# Designing a minibinder for a putative quinol monooxygenase

An isoleucine juts from a helix of the target, a putative quinol monooxygenase from Alphaproteobacteria. Beside it runs a stretch rich in alanine and glycine, where small side chains leave the backbone within reach. A helical minibinder of 70 residues starts out lying across both features.

Target sequence: MNANGENAGECEICLVARLVPKTGQAAALADAVLSIVDDVLQEDGCIAYIPHVAKGGTGGTGATGEVIMYEVWANQATLDAHAAGPNLGRLVIRFDELLAEPLQLEVLQRIG

Starting binder sequence: EESFIEFLAENERRARQYLEWLPRAIERAIERLEEGSPEERRERLEVLAQALARFEEVRRILEEFRRRRQ

Backbone model:
Amino acid sequence: MNANGENAGECEICLVARLVPKTGQAAALADAVLSIVDDVLQEDGCIAYIPHVAKGGTGGTGATGEVIMYEVWANQATLDAHAAGPNLGRLVIRFDELLAEPLQLEVLQRIG
Amino acid sequence: EESFIEFLAENERRARQYLEWLPRAIERAIERLEEGSPEERRERLEVLAQALARFEEVRRILEEFRRRRQ
Repeated sequence: MNANGENAGECEICLVARLVPKTGQAAALADAVLSIVDDVLQEDGCIAYIPHVAKGGTGGTGATGEVIMYEVWANQATLDAHAAGPNLGRLVIRFDELLAEPLQLEVLQRIG
Repeated sequence: EESFIEFLAENERRARQYLEWLPRAIERAIERLEEGSPEERRERLEVLAQALARFEEVRRILEEFRRRRQ
């Protein structure tokens, strides 16, 4: 809820998710993410679902091999359906073997 | 979707991981049930119902694994 109690609740949700692979698992993580992208793009309300691999160094953020997801969802309901849905479920069940850390998620507030 | 649930029915570890994940979506949907227009609230209720049904389905899968070990 914003500071003034005004709550539209139903604007686009933009977020960045960061997935940090275990040592030796960067390629497997990228493959696992790629394996669900086409299905996620077909979900109701998915506007963008774009995986990136961090390049590292001066021109990049994060360490080489981390997966950075940029996502846009039509509203909170569609993001919630995705979060509880089977496509993401197929990735989530591999987090134990693929990720060194819990998934990091940053929800963005649009300012432009 | 049906093949994912069938996979979980054969893999207790994966079913448990998915069950541990689902509360995040359920909690967010509950927090926002009363916000927005009537149509928006109806949409969120549908998502909540679906998430709860999925949670219950996975819970039944895990209970069956527990029963097999008795």

Every structure and binding outcome here is a computational prediction, and none comes from an assay.

The binder's first two helices surround that isoleucine, Ile93. Its second helix continues past the target's Ala84 and Ala83, and its third lies over Ala77, Asp80 and Ala81. Each candidate is compared with the parent sequence, meaning the best design up to that point.

## Phe4Tyr + Arg14Met + Leu22Ile + Arg32Glu

What happens when these four positions in the first two helices change together? Predicted binding is far weaker, and the candidate is dropped. In the parent sequence, Phe4 covers the target's Pro86, Gly89, Arg90 and Ile93, Arg14 engages Ile93 and Glu97, Leu22 meets Ala84, and Arg32 meets Gln76. The candidate cannot be placed reliably on the target, so no single edit can be blamed.

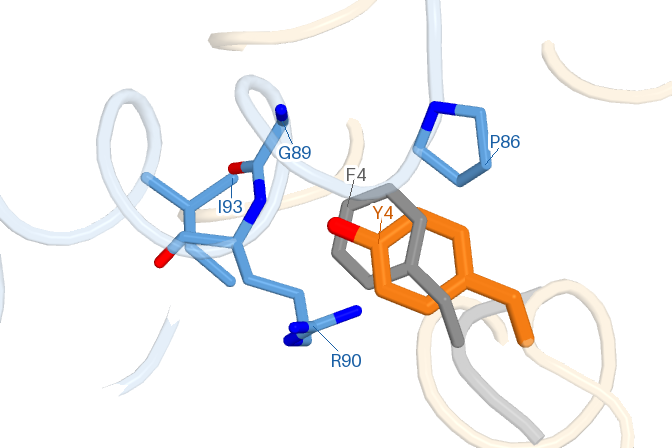
Phe4Tyr, laid onto the parent's pose near Pro86, Gly89, Arg90 and Ile93, with the old side chain gray, the new one orange and target residues blue. Only one of the repeated predictions is pictured each time, with dashes for its possible hydrogen bonds; the discussion ignores those that don't recur across predictions.

## Arg14Glu

How does reversing a charge on the second helix play out? The modelled interface improves, and Arg14Glu enters the parent sequence. Glu14 still rests against the target's Ile93, but gives up arginine's hydrogen bond to that residue's backbone and its salt bridge with Glu97. The binder's Arg13 also loses its bridge to Asp96. These losses do not explain the gain, though they suggest that the salt bridges are dispensable.

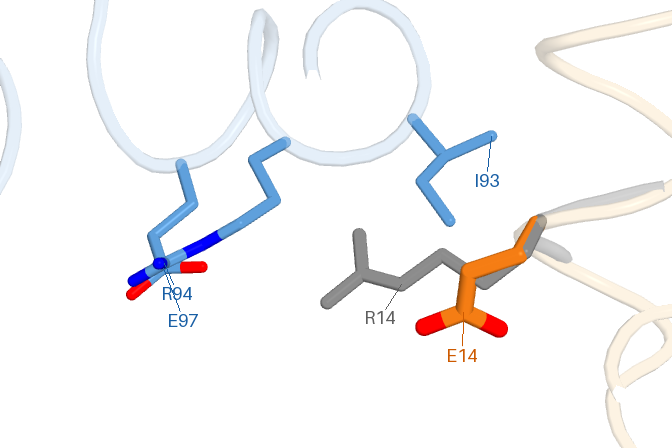
Arg14Glu beside the target's Ile93, Arg94 and Glu97.

## Ala29Ile

And a larger hydrophobic side chain farther along that helix? This candidate is a better predicted binder and becomes the parent sequence. Ala29 only grazes the target's Asp80, whereas isoleucine settles against it. Even a charged residue offers some carbon surface, and the longer side chain probably fills a gap beside it.

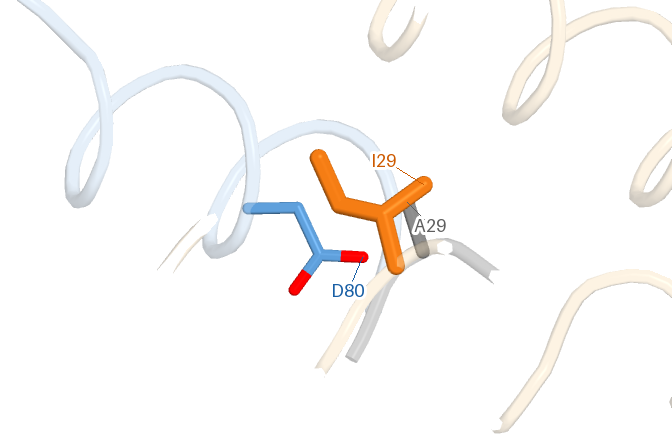
Ala29Ile with the target's Asp80.

## Glu14Tyr + Trp21Val + Arg32Leu + Glu40Asp

What do these edits across the second and third helices do? The modelled interface deteriorates sharply, and the parent sequence stays. No dependable pose emerges. Beforehand, Glu14, Arg32 and Glu40 touch the target's Ile93, Gln76 and Gly9, respectively, while Trp21 lies against Leu88, Val92 and Phe95 and hydrogen-bonds to the Ala83 backbone. Valine has neither tryptophan's reach nor its ring NH, making that edit a plausible but unproven cause.

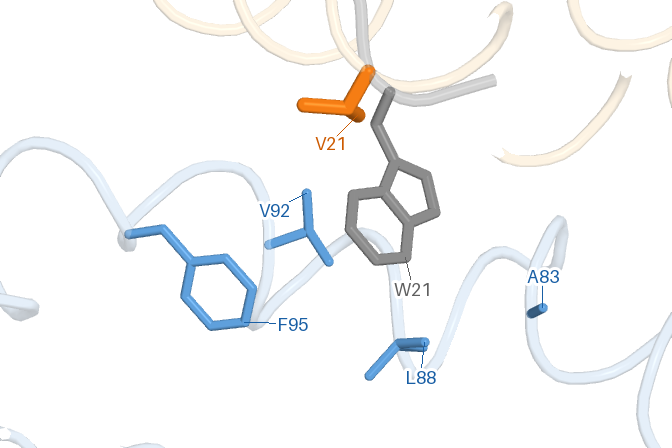
Trp21Val among the target's Ala83, Leu88, Val92 and Phe95.

## Phe7His

What comes of a smaller, more polar ring in the first helix? Phe7His is predicted to be tolerated, with no real gain, and is not kept. Phenylalanine leans on the target's Ile93, which histidine only brushes, and the binder's Gln17 loses its hydrogen bond to Asp96. Neither contact appears to contribute much.

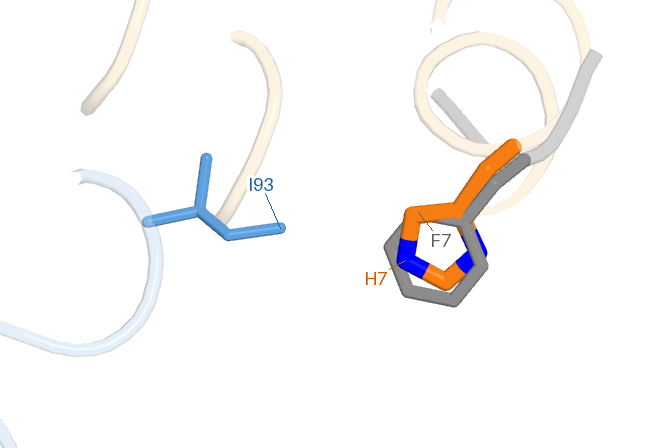
Phe7His next to the target's Ile93.

## Tyr18Asp

Suppose an aromatic residue in the second helix becomes an acid? The edit is predicted to be severely damaging and is discarded. Tyr18 lies over the target's Gly89 and hydrogen-bonds to the backbone of Ala84 and Gly85; with aspartate, the binder has no convincing placement. Glycine leaves room for a flat ring to approach the main chain, and a short, charged group probably replaces neither that fit nor the hydroxyl's bonds.

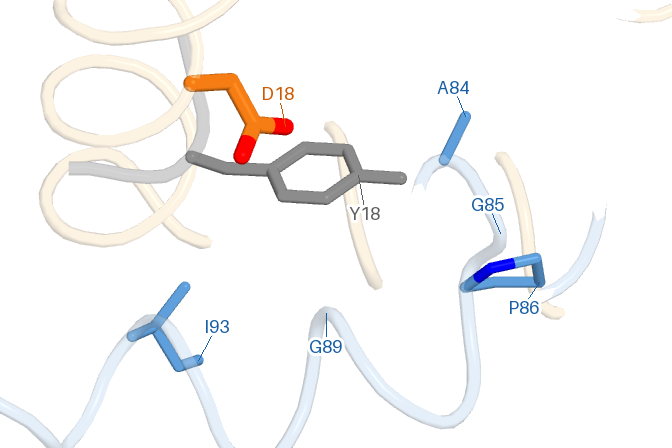
Tyr18Asp, laid onto the parent's pose by the target's Ala84, Gly85, Pro86, Gly89 and Ile93.

## Phe4Tyr

What does one added hydroxyl do on its own? It makes a much poorer predicted binder, so Phe4 stays. Tyrosine retains the contacts with the target's Pro86, Gly89, Arg90 and Ile93 and even adds a hydrogen bond to the Gly89 backbone. Elsewhere, the binder's Glu43 comes near the like-charged Glu10.

The contacts do not clearly account for so large a loss, though partly burying a hydroxyl may cost more than its bond repays. This edit could have been enough to undermine the first candidate.

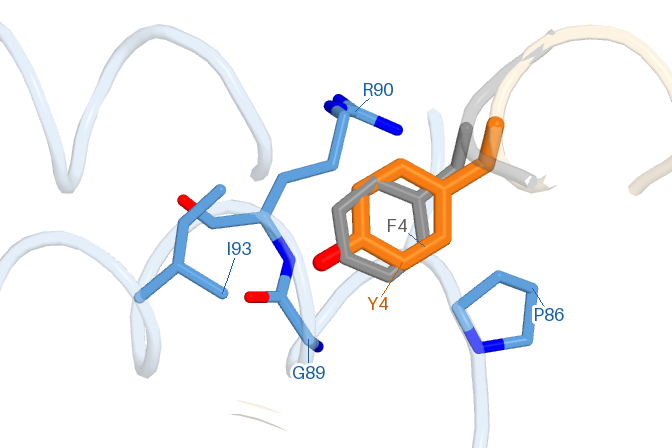
Phe4Tyr against the target's Pro86, Gly89, Arg90 and Ile93.

## Ser3Gly

How about removing a side chain near the binder's N-terminus? Predicted binding is essentially unchanged, and the parent sequence stands. Neither serine nor glycine makes a lasting contact with the target. Glycine tends to loosen helices, but that may matter little so near the end of the chain.

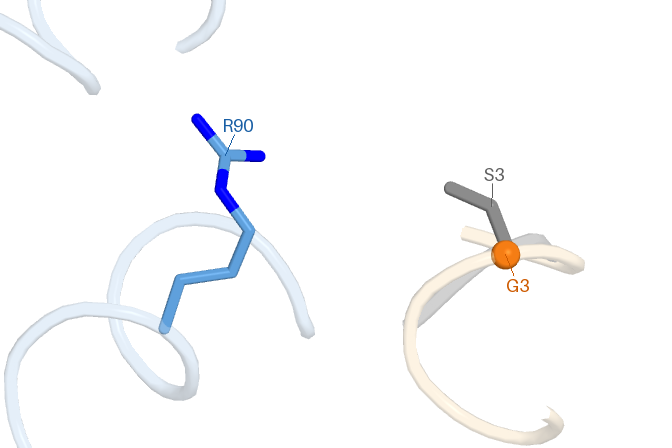
Ser3Gly, with the target's Arg90.

## Val47Leu

What does an extra carbon do in the third helix? Predicted binding is weaker, so valine remains. Val47 sits against the target's Ala77, Asp80 and Ala81, while leucine keeps the latter two and loses Ala77. The binder's Gln17 again loses its bond to Asp96, but that was harmless with Phe7His. More likely, compact valine fits this shallow surface better.

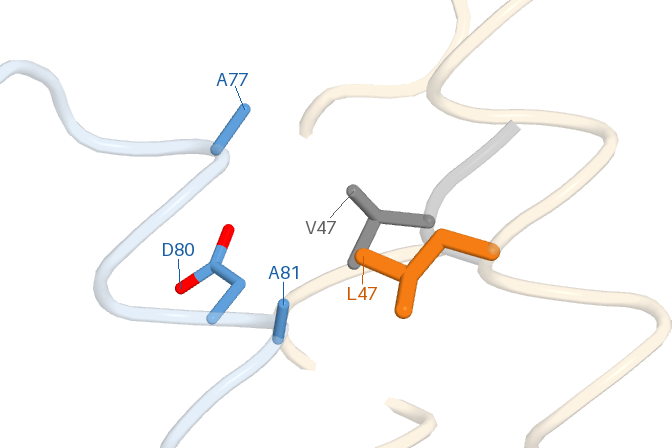
Val47Leu over the target's Ala77, Asp80 and Ala81.

## Glu2Phe + Gln17Leu + Glu40Asn + Glu43Gln

What follows from replacing three acids and a glutamine? The modelled interface holds about level, and the edits are not adopted. Phe2 gains a contact with the target's Arg90, while Leu17 keeps Ile93 but lets go of Asp96. Asn40 only skims Gly9, which Glu40 contacts, along with Glu10 and Asn75. Gln43 preserves the hydrogen bond to Asn75 and adds contact with Ala77. These shifts may be individually small or may cancel.

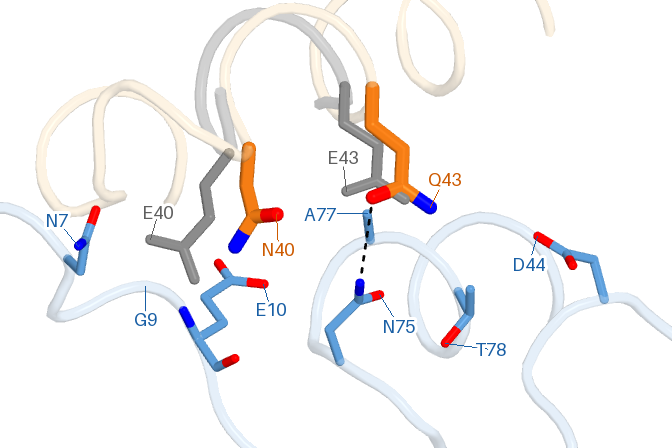
Glu43Gln and Glu40Asn near the target's Gly9, Glu10, Asn75 and Ala77.

## Phe4Leu + Phe7Met + Glu40Asn + Val47Phe

What if two rings leave the first helix, one joins the third, and an acid becomes an amide? The result is a poorer predicted binder and is set aside. Leu4 reaches the same target residues as Phe4, but Met7 has little hold on Ile93, and Asn40 exchanges Gly9 for a glancing contact with Glu10. Phe47 trades Asp80 for Thr78.

The binder's Leu8, Gln17 and Tyr18 gain nonpolar contacts, but Gln17 and Tyr18 lose hydrogen bonds to Asp96 and Ala84, respectively. Extra bulk at position 47 is a reasonable suspect after Val47Leu, although it is not isolated here.

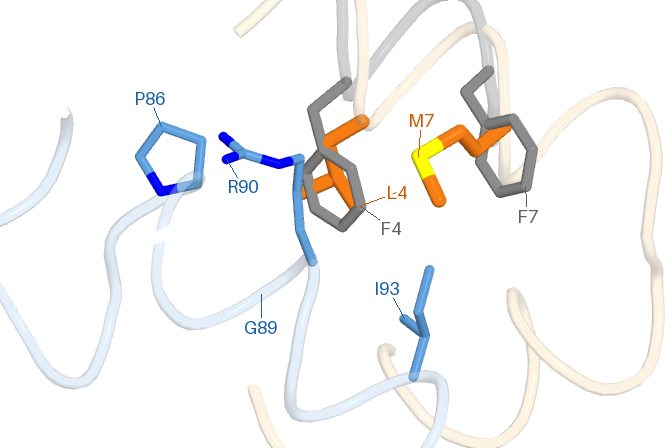
Phe4Leu and Phe7Met by the target's Pro86, Gly89, Arg90 and Ile93.

## Arg32His

How does a shorter side chain fare late in the second helix? Predicted binding hardly moves, and arginine is retained. Arg32 reaches the target's Gln76, whereas histidine finds no steady partner. This contact at the edge of the site therefore seems optional.

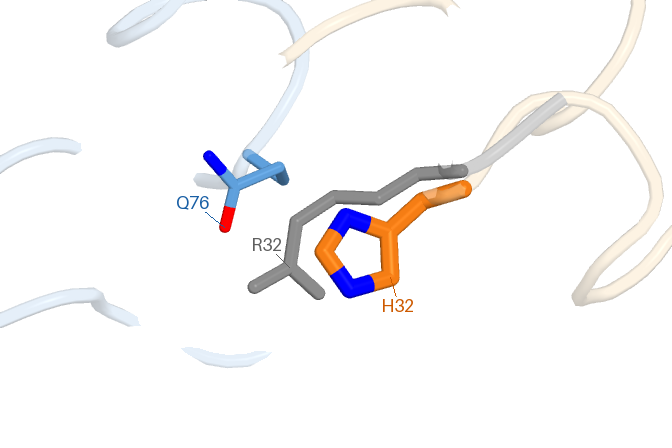
Arg32His near the target's Gln76.

## Leu8Phe

What about an additional ring in the first helix? The modelled interface deteriorates greatly, and Leu8 stays. In the parent sequence, leucine makes only slight contact with the target's Ile93. Phenylalanine presses against it, but the binder's Phe4 loses its own contact there. The rings may compete for space, with the newcomer displacing a more useful interaction.

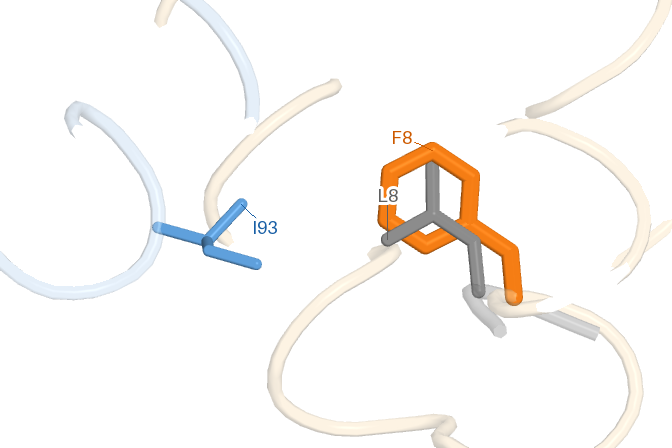
Leu8Phe beside the target's Ile93.

## Gln17Ala + Ala25Val + Arg28Ser + Arg44Lys

Where do two shortened side chains, one enlarged one and a swap of basic residues lead? The combination is predicted to be advantageous, and all four edits join the parent sequence. Ala17 keeps the target's Ile93 and releases Asp96. Val25 meets Ala83 and Ala84 as alanine does, but with more nonpolar surface. Position 28 has no stable contact before or after, and Lys44 rests on Gln76, which arginine only grazes.

The gain comes even though the binder's Trp21 loses Phe95 and its Glu43 approaches Glu10. A snugger fit at position 25 is plausible, but the credit belongs to the group.

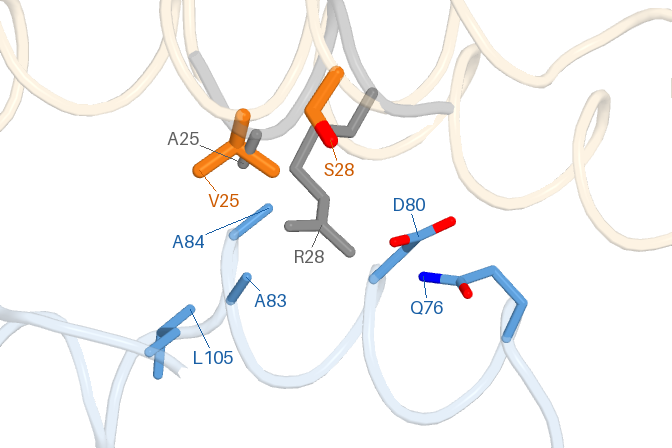
Ala25Val and Arg28Ser near the target's Gln76, Asp80, Ala83 and Ala84.

## Trp21Tyr + Leu22Ile + Glu43Leu + Ala51Leu

What is the effect of a different aromatic ring together with three aliphatic replacements? Predicted binding is much weaker, and none of the edits is kept. Tyr21 preserves tryptophan's contact with the target's Val92 and its bond to the Ala83 backbone. Leu43 swaps an unfavorable approach to Glu10 for contact with Ala77. Leu51 moves firmly onto Ala84, while position 22 loses that residue.

The binder's Val25 also loses Ala84, Val47 loses Ala77, and Tyr18 loses its bond to Gly85. Tyr18 gains Ile93 and Arg32 forms a salt bridge with Asp80, evidently without compensating. Crowding around Ala84 may be shifting the binder, though no edit is tested alone.

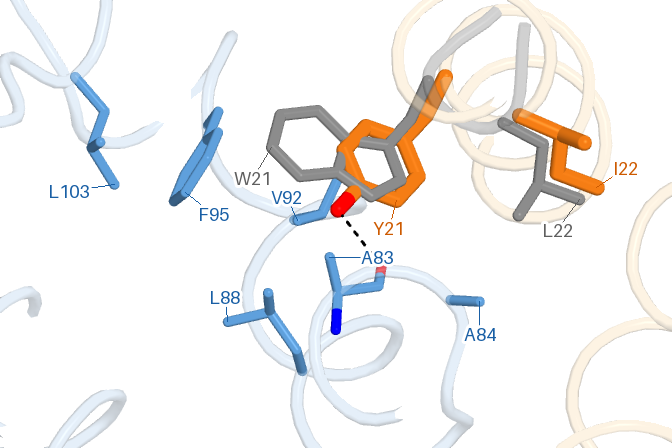
Trp21Tyr and Leu22Ile with the target's Ala83, Ala84, Leu88, Val92 and Phe95.

## Glu1Asp + Ala17Ile + Val25Ser + Ala51Pro

How does the parent sequence respond to these edits at its tip and within two helices? The set is predicted to be highly damaging and is rejected. Asp1 keeps the target's Pro86, Ile17 adds Val92 to Ile93, and Pro51 draws closer to Ala84. Ser25, however, has only faint contact with Ala83 and Ala84, which valine covers.

Other changes look helpful: the binder's Arg13 and Arg32 form salt bridges with Asp96 and Asp80, Trp21 regains Phe95, and Glu40 and Glu43 move away from Glu10. Lost packing at position 25 or a proline disrupting the third helix could outweigh all of this.

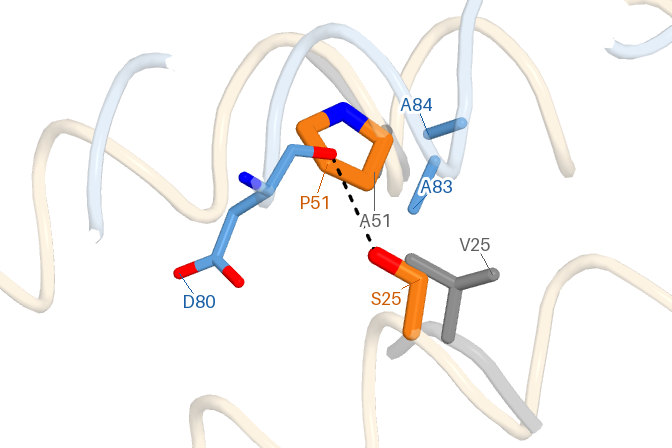
Val25Ser and Ala51Pro near the target's Asp80, Ala83 and Ala84.

## The final design and what the target wants

The best design carries Arg14Glu + Gln17Ala + Ala25Val + Arg28Ser + Ala29Ile + Arg44Lys. It is a far better predicted binder than the starting design, with a confidently modelled interface.

Final binder sequence: EESFIEFLAENEREARAYLEWLPRVIESIIERLEEGSPEERREKLEVLAQALARFEEVRRILEEFRRRRQ

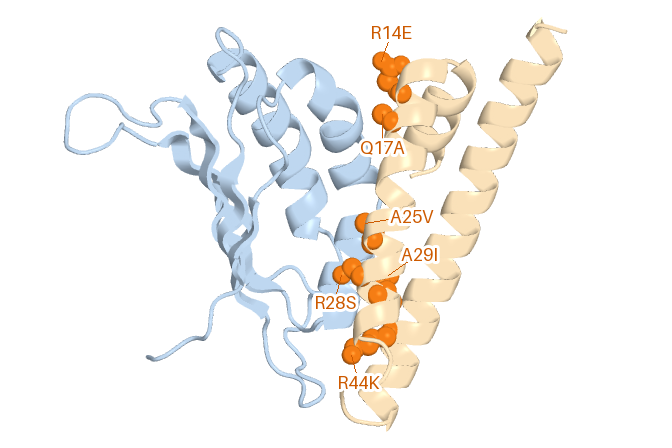
The final complex, with the target pale blue, the binder pale orange and side chains that differ from the start as orange spheres.

The predictions favor close nonpolar fit along the target's helices, together with hydrogen bonds to exposed backbone. The clearest requirements are phenylalanine over tyrosine at binder position 4, against Pro86 through Ile93, and tyrosine at 18, covering Gly89 and bonding to Ala84 and Gly85. Isoleucine at 29 suits Asp80, and compact valine at 47 suits the surface around Ala77. Trp21, Leu22 and Val25 cover the stretch around Ala83 and Ala84, although their value is inferred only from grouped edits.

Positions 3, 7 and 32 each tolerate the single replacement tried there. Salt bridges to the target's Asp96 and Glu97 appear unnecessary, and glutamate is preferred to arginine at position 14. The predictions argue against an added hydroxyl at 4, extra bulk at 8 or 47, and a short acid at 18, and less certainly against crowding Ala84 or putting proline in the third helix.